Q: The target is an Hpt domain-containing protein from Litoreibacter albidus: MTQTSAVQIGLERIKLRFLSQLDDKLDLLELQLDQLLIPQKRANAMRAIQAEAHKISGTAPVIGLPELGSVAATVDTAIAGLSASAMTESVTRRLQAQVELLLETGALAVQGMSPDQ

The starting design is an antibody Fv: VH: EVQLQESGPSLVKPSQTLSLTCSVTGVSITSQVWNWIRKFPGNKFEYMGYIDYEGKARYNPSLKSRISFTRDTSKNQFYLKLNSVTTEDTATYYCAIIFKGIWGAGTTVTVSS VL: DVVMTQSPVSLPVSLGDQASISCRSSQSLLLLNGINALHWFLQKPGQSPKLLIYKASNRFSGVPDRFSGSGSGTDFTFKISRVEAEDLGVYFCFQNRKRLFTFGGGTKLEIK

In silico complex, binder last:
């Protein structure tokens, strides 16, 4: 029962709010992942995925979810180096796998089974 | 020590709404994700969904049209409502924190006229 | 939906024998980071479920060393190295890939 305990309680509250919001972000990411397969929707899907991945990568490490943060940062960086017009089949499949890993890692975190936990 | 206890009616008539309570001691309901699971006769388990730290719920799609979860943080309780029940909803209902290995004892509900 | 199939349905054993239970999934449970989203629990007669194994092979806290899990992808095995009388009950596998749990049909462990 120390000042350290009060700080830890505050960080835990932020983490729990983040995890609740993460559930909604995973729904969005699932939708956008499907839209990557549709050429006329691909550019918007990439932007939407990158925006969510960027938010996750900025917050997750601070609240004690470093693996989730790392996976999200990989997605953010991968998209930053791409354009929709440069998407070959192999590049698309690679991005899909990275987004799927982010979805899987996030789902474990939401359900209290994250490697970070 | 965290403890969970399910409560509610043991008998519900078809077409009515089943209402169950999970009462929690030992931890605040705002600190965990809380699951509802049911076990049908014949050892068949079905996941029903969860209610999270902020009171947001996610449901099994097979139940989504009939089910809702709510909570009362002042009573440290969370609730399941299942509308339009049939005899196929006869089961033992559990609340749980699955990956902490903490389950309630279960409450058996029979749906019969 | 991921269908989980357990075998056998009933497993008669003698005390001290090894028990082995199979669980198969209709889709791979191996995540891209190498984790298997496959878990095991026991329900003893008149008791609530007890988690035994998570992520295919990790024993949950307080679970004796005689319990183990193995396998990957779609094919998983749960073993008890030396069955004790208190191990009787129904063993279930379950999975949580994509935030939706599904469960095996159970394996009843019983004494011959």
């Amino acid at each position: 029962m120390t000042q350290t305990s009060a700080v830890q309680i505050g960080l835990e509250r932020i983490k729990l709010r983040f995890l609740s919001q993460l559930d909604d972000k995973l729904d969005l990411l699932e939708l956008q992942l499907d839209q990557l397969l549709i050429p006329q929707k691909r550019a918007n899907a990439m932007r939407a995925i990158q925006a969510e991945a960027h938010k996750i990568s900025g917050t997750a490490p601070v609240i004690g979810l470093p693996e989730l943060g790392s996976v999200a940062a990989t997605v953010d960086t991968a998209i930053a180096g791409l354009s929709a017009s440069a998407m070959t089949e192999s590049v698309t499949r690679r991005l899909q796998a990275q987004v799927e890993l982010l979805l899987e890692t996030g789902a474990l975190a939401v359900q209290g089974m994250s490697p970070d936990q | 020590e965290v403890q969970l206890q399910e409560s509610g009616p043991s008998l519900v008539k078809p077409s009515q709404t089943l209402s169950l309570t999970c009462s929690v001691t030992g931890v605040s309901i705002t600190s965990q994700v809380w699951n509802w699971i049911r076990k049908f006769p014949g050892n068949k388990f079905e996941y029903m969904g969860y209610i999270d730290y902020e009171g947001k719920a996610r449901y099994n799609p097979s139940l989504k049209s009939r089910i809702s979860f709510t909570r009362d943080t002042s009573k440290n309780q969370f609730y399941l409502k299942l509308n339009s029940v049939t005899t196929e909803d006869t089961a033992t209902y559990y609340c749980a924190i699955i990956f902490k290995g903490i389950w309630g004892a279960g409450t058996t509900v029979t749906v019969s006229s | 939906d991921v269908v989980m199939t357990q075998s056998p349905v009933s497993l008669p054993v003698s005390l001290g024998d090894q028990a082995s239970i199979s669980c198969r999934s209709s889709q791979s449970l191996l995540l891209l980071n190498g984790i298997n989203a496959l878990h095991w629990f026991l329900q003893k007669p008149g008791q609530s479920p007890k988690l035994l194994i998570y992520k295919a092979s990790n024993r949950f806290s307080g679970v004796p060393d005689r319990f183990s899990g193995s396998g990957s992808g779609t094919d998983f095995t749960f073993k008890i190295s030396r069955v004790e009388a208190e191990d009787l009950g129904v063993y279930f596998c379950f999975q949580n890939r994509k935030r939706l749990f599904t469960f095996g049909g159970g394996t009843k462990l019983e004494i011959k």

How does it sit?

A: It lies across the target's helices, with the second heavy-chain loop near target Ser20, the first light-chain loop near target Glu104, and the third beside an acidic patch. Structures and binding outcomes here are computed predictions, presumably reasonable but not measured. Numbering is sequential along each chain, and residues without a heavy-chain or light-chain label are the target's.

Q: Light-chain Leu32 touches Glu100, Leu101 and Glu104. Light-chain Arg99 forms salt bridges with Asp23, Asp27 and Glu30 and lies against Leu26, Ala107 and Gln111. With isoleucine and lysine in their respective places, would binding suffer?

A: Yes, predicted binding suffers, so the start remains the reference, the best design so far. Isoleucine keeps only Leu101, and lysine loses Glu30, Ala107 and Gln111. Either loss could be responsible.

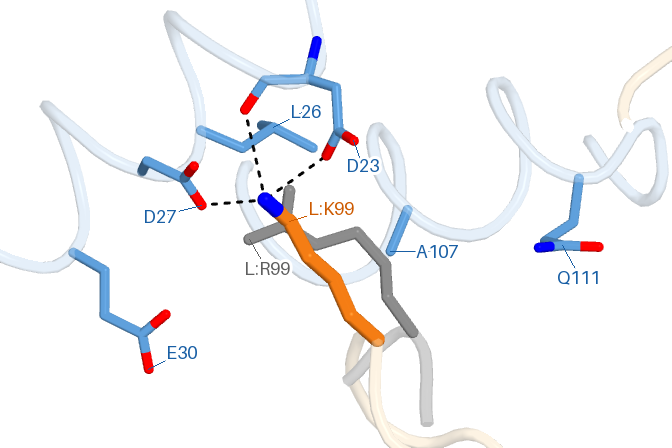
Lysine (orange) in place of light-chain Arg99 (gray), with target residues (blue) including Asp23, Asp27 and Glu30. In every panel, a dashed line is a polar contact in that particular model; only those that persist from model to model count as bonds in the text.

Q: Is tyrosine in place of heavy-chain Arg58, which pairs with Asp27, plus aspartate in place of light-chain Arg99 better, worse or the same?

A: Far worse, as predicted. No reliable pose emerges, but removing two positive charges and adding a negative one probably suits the acidic patch poorly.

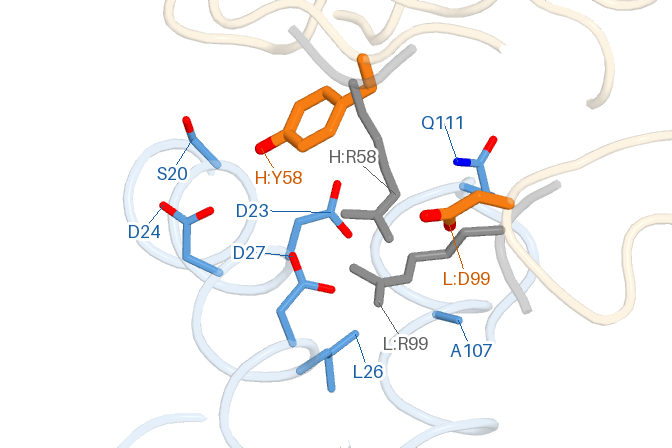
Aspartate at light-chain 99 and tyrosine at heavy-chain 58, with Asp23, Asp24 and Asp27.

Q: Heavy-chain Ser31 grazes Leu16, and light-chain Leu31 rests on Glu104 and Leu108. Do valine and serine in their respective places improve binding?

A: No, predicted binding stays about level, and the reference stands. Valine settles against Leu16 while serine makes little contact, so gain and loss may cancel.

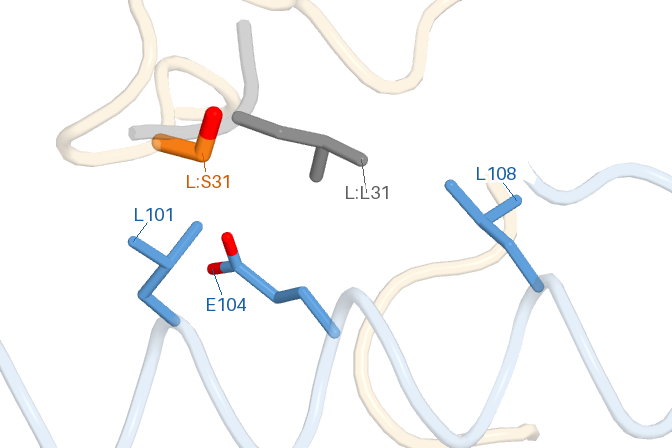
Serine in place of light-chain Leu31, with Leu101, Glu104 and Leu108.

Q: True or false: arginine in place of heavy-chain Asp52, which hydrogen-bonds to Ser20, plus lysine in place of light-chain Arg99 costs binding.

A: True, modelled binding falls. The new arginine reaches Leu19, Asp23 and Val110 but lacks the Ser20 bond. Lysine again misses Ala107 and Gln111, suggesting that charge alone is insufficient there.

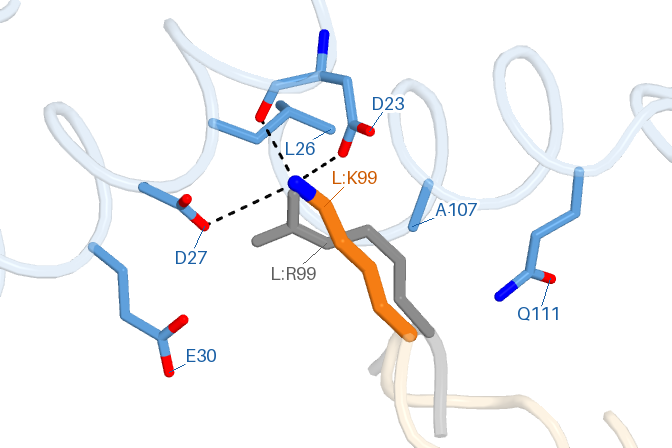
Lysine in place of light-chain Arg99, with Asp23, Ala107 and Gln111.

Q: The next step puts arginine in place of light-chain Leu32, beside Glu100, and serine in place of light-chain Asn33, which skims Leu101 and Pro115. Would binding suffer?

A: No, it is predicted to improve, and this becomes the reference. Arginine keeps leucine's contacts, reaches Ala97 and forms a salt bridge with Glu100. Its reach plausibly helps, though the lightly contacting serine may contribute.

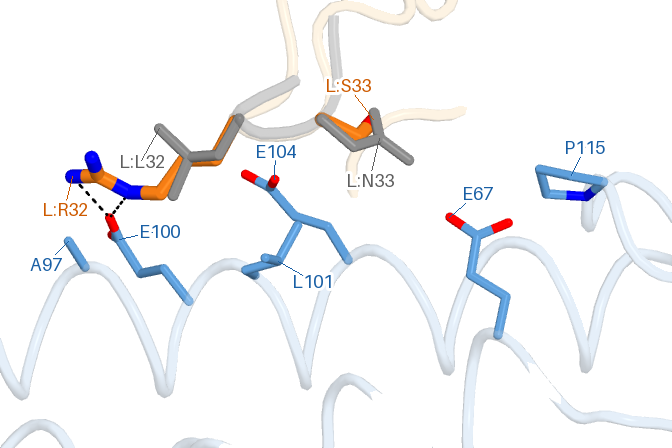
Arginine and serine at light-chain 32 and 33, with Ala97, Glu100 and Glu104.

Q: How does glycine in place of that light-chain Arg32 compare, alongside phenylalanine in place of heavy-chain Tyr53, which lies against Leu16 and Leu19?

A: The prediction is worse. Phenylalanine retains both leucines, whereas glycine keeps only the backbone hydrogen bond to Glu104, making the missing side chain the likelier cause.

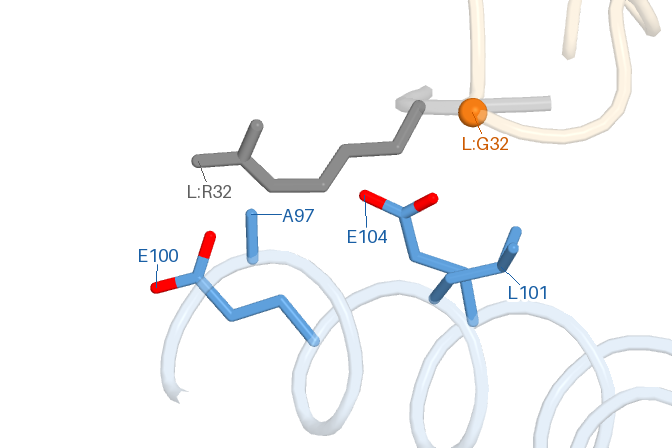
Glycine in place of light-chain Arg32, with Ala97, Glu100 and Glu104.

Q: Heavy-chain Val33 scarcely reaches Val110, and light-chain Ala37 has no lasting contact. Does leucine in place of each make the binder stick better?

A: Yes, computed binding improves, and both mutations join the reference. The leucines meet Val110 and Met113 respectively, probably filling hydrophobic gaps. Light-chain Lys98 also takes over the Glu30 salt bridge from light-chain Arg99.

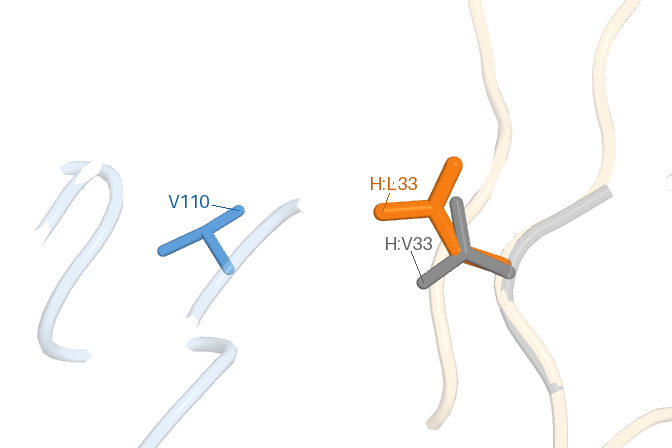
Leucine in place of heavy-chain Val33, with Val110.

Q: Heavy-chain Tyr53 now also bonds to Val110's backbone, and heavy-chain Phe99 rests on Met113. True or false: asparagine and arginine in their respective places cost binding.

A: True, and the predicted loss is large. The pose shifts, asparagine holds only Leu16, and arginine trades Met113 for hydrogen bonds nearby. These apparently cannot replace hydrophobic packing.

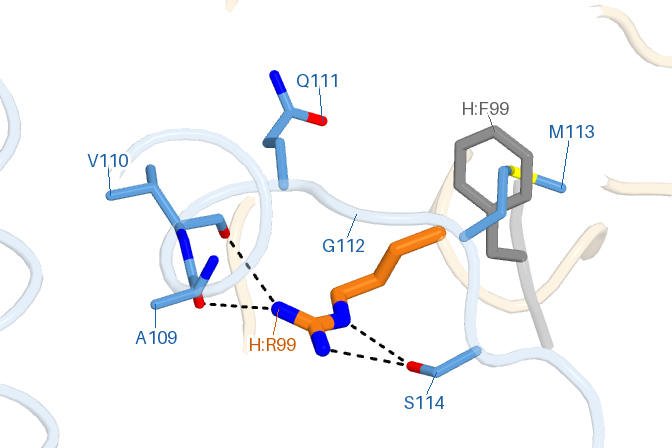
Arginine in place of heavy-chain Phe99, with Val110, Met113 and Ser114.

Q: Would binding suffer with aspartate in place of heavy-chain Ser31, near Leu16, and histidine in place of light-chain Arg97, which pairs with Glu104?

A: No, it is expected to hold steady, leaving the reference unchanged. Histidine hydrogen-bonds to Glu104, and aspartate's new salt bridge with Arg13 may offset the lost one.

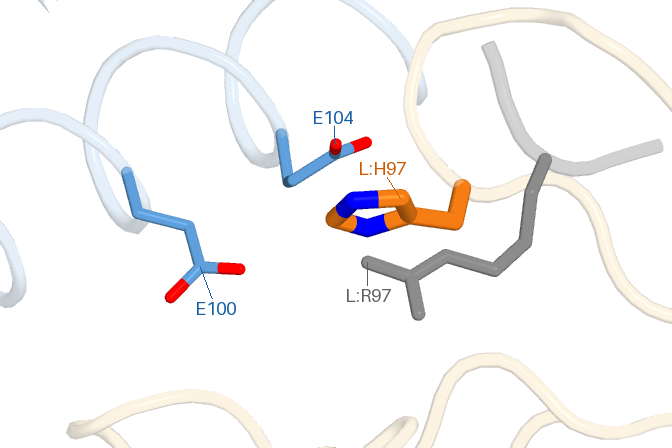
Histidine in place of light-chain Arg97, with Glu100 and Glu104.

Q: Light-chain Arg32 contacts Ala97, Glu100 and Glu104, while light-chain His39 brushes Met113. Are histidine and phenylalanine in their respective places better, worse or the same?

A: About the same in the prediction, so neither is kept. Histidine lacks the salt bridge but touches Ala97 and Leu101, and phenylalanine presses on Met113. That packing may compensate.

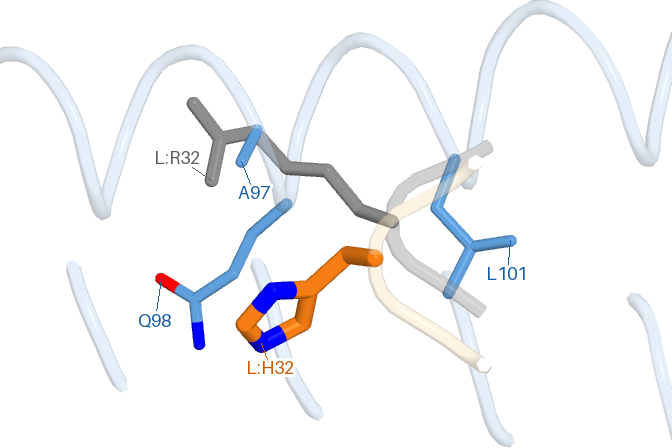
Histidine in place of light-chain Arg32, with Ala97 and Leu101, the old binder overlaid on the new pose.

Q: Does binding improve with leucine in place of heavy-chain Asp52, bonded to Ser20 but close to like-charged Asp23, and methionine in place of heavy-chain Phe99, on Met113?

A: No, predicted binding worsens. Methionine retains Met113 and leucine touches Asp23, but several Ser20 contacts disappear, perhaps outweighing any relief from repulsion.

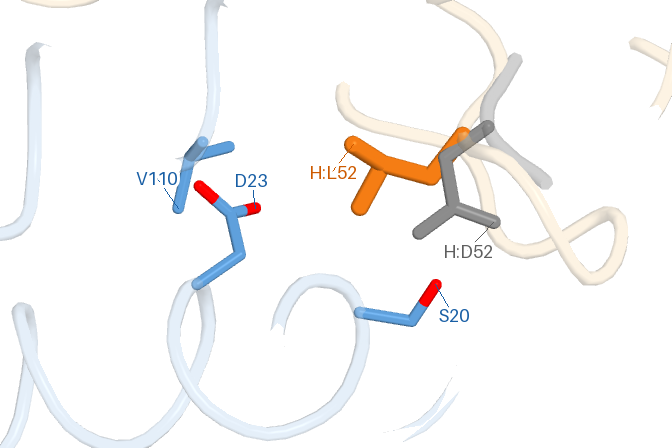
Leucine in place of heavy-chain Asp52, with Ser20, Asp23 and Val110.

Q: True or false: alanine in place of heavy-chain Ser31, near Leu16, plus methionine in place of light-chain Arg99, paired with Asp23 and Asp27, costs binding.

A: True, computed binding drops. Alanine still grazes Leu16, but methionine finds no stable contact, so the lost arginine probably explains it.

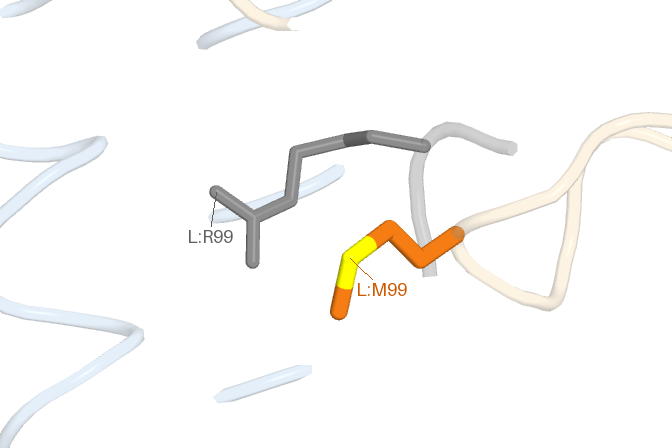
Methionine in place of light-chain Arg99, the old binder overlaid on the new pose.

Q: This step puts leucine in place of heavy-chain Ile98, which has no regular contact, and threonine in place of light-chain Arg32, Glu100's partner. Would binding suffer?

A: Yes, it is predicted to. Leucine gains no contact, and threonine bonds to Glu104 but seems too short for Ala97 and Glu100.

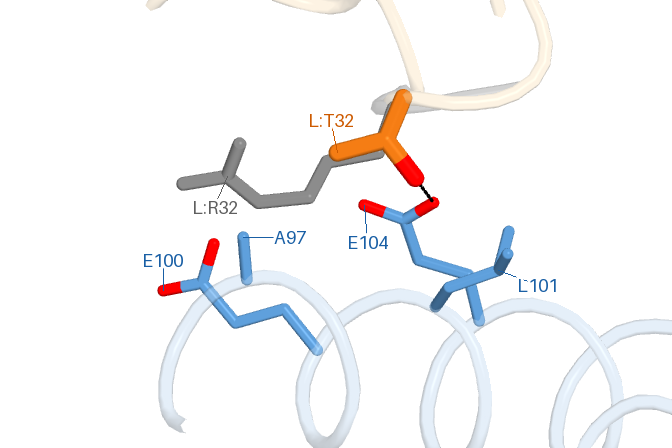
Threonine in place of light-chain Arg32, with Ala97, Glu100 and Glu104.

Q: Heavy-chain Tyr53 engages Leu16, Leu19 and Val110, and light-chain Phe101 skims Gln111. How do alanine and proline in their respective places compare?

A: Predicted binding is far worse. Alanine keeps only Leu16, and proline makes no lasting contact. Losing tyrosine's ring may matter, and proline could also distort its loop.

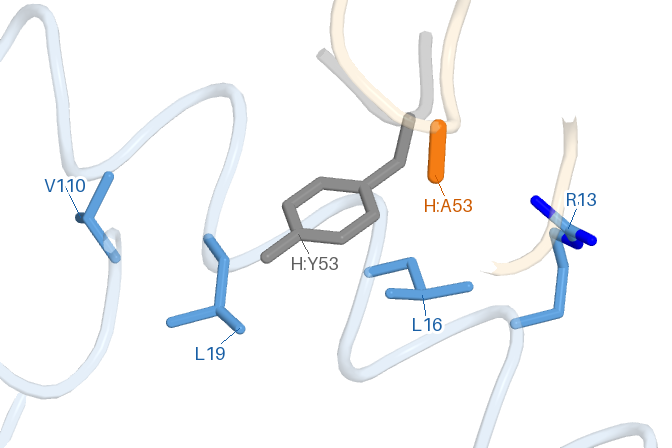
Alanine in place of heavy-chain Tyr53, with Leu16, Leu19 and Val110.

Q: Does alanine in place of heavy-chain Thr30, which grazes Leu16, plus serine in place of light-chain Arg99, at the acidic patch, strengthen binding?

A: No, modelled binding weakens. Alanine only brushes Arg13 and Leu16, and serine loses all of arginine's contacts, the likelier cause.

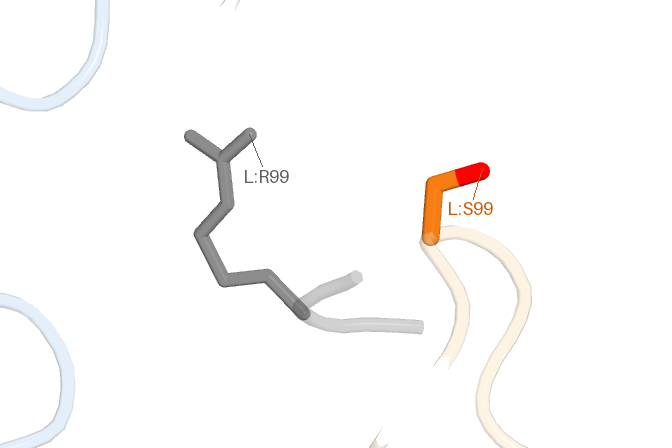
Serine in place of light-chain Arg99, the old binder overlaid on the new pose.

Q: Which design is best overall?

A: The one with heavy-chain Leu33 and light-chain Arg32, Ser33 and Leu37, predicted to bind far better than the start: VH: EVQLQESGPSLVKPSQTLSLTCSVTGVSITSQLWNWIRKFPGNKFEYMGYIDYEGKARYNPSLKSRISFTRDTSKNQFYLKLNSVTTEDTATYYCAIIFKGIWGAGTTVTVSS VL: DVVMTQSPVSLPVSLGDQASISCRSSQSLLLRSGINLLHWFLQKPGQSPKLLIYKASNRFSGVPDRFSGSGSGTDFTFKISRVEAEDLGVYFCFQNRKRLFTFGGGTKLEIK

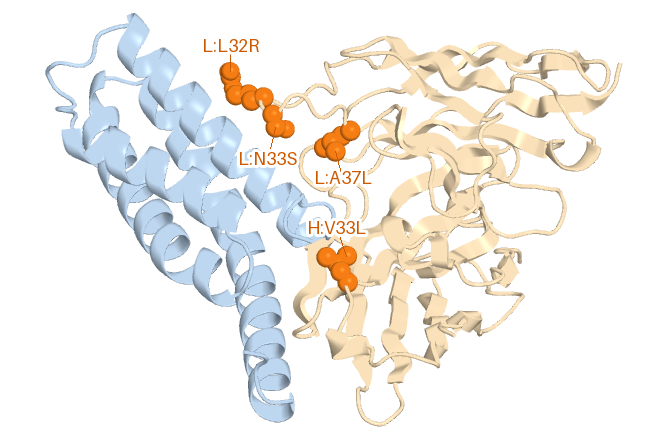
The final complex, target pale blue and binder pale orange, with changed side chains as orange spheres.

Q: What does this target want from a binder?

A: The predictions favor arginines at light-chain 99 and heavy-chain 58 facing Asp23 and Asp27, and a side chain at light-chain 32 long enough to reach Ala97. They favor an aromatic ring at heavy-chain 53, a hydrogen-bond partner for Ser20 at heavy-chain 52, and hydrophobic cover for Val110 and Met113 from heavy-chain 33 and 99 and light-chain 37. They disfavor replacing light-chain Arg99, even with lysine, putting small residues at light-chain 32 or heavy-chain 53, and introducing arginine at heavy-chain 99. Since every step pairs two mutations, each position's share remains an inference.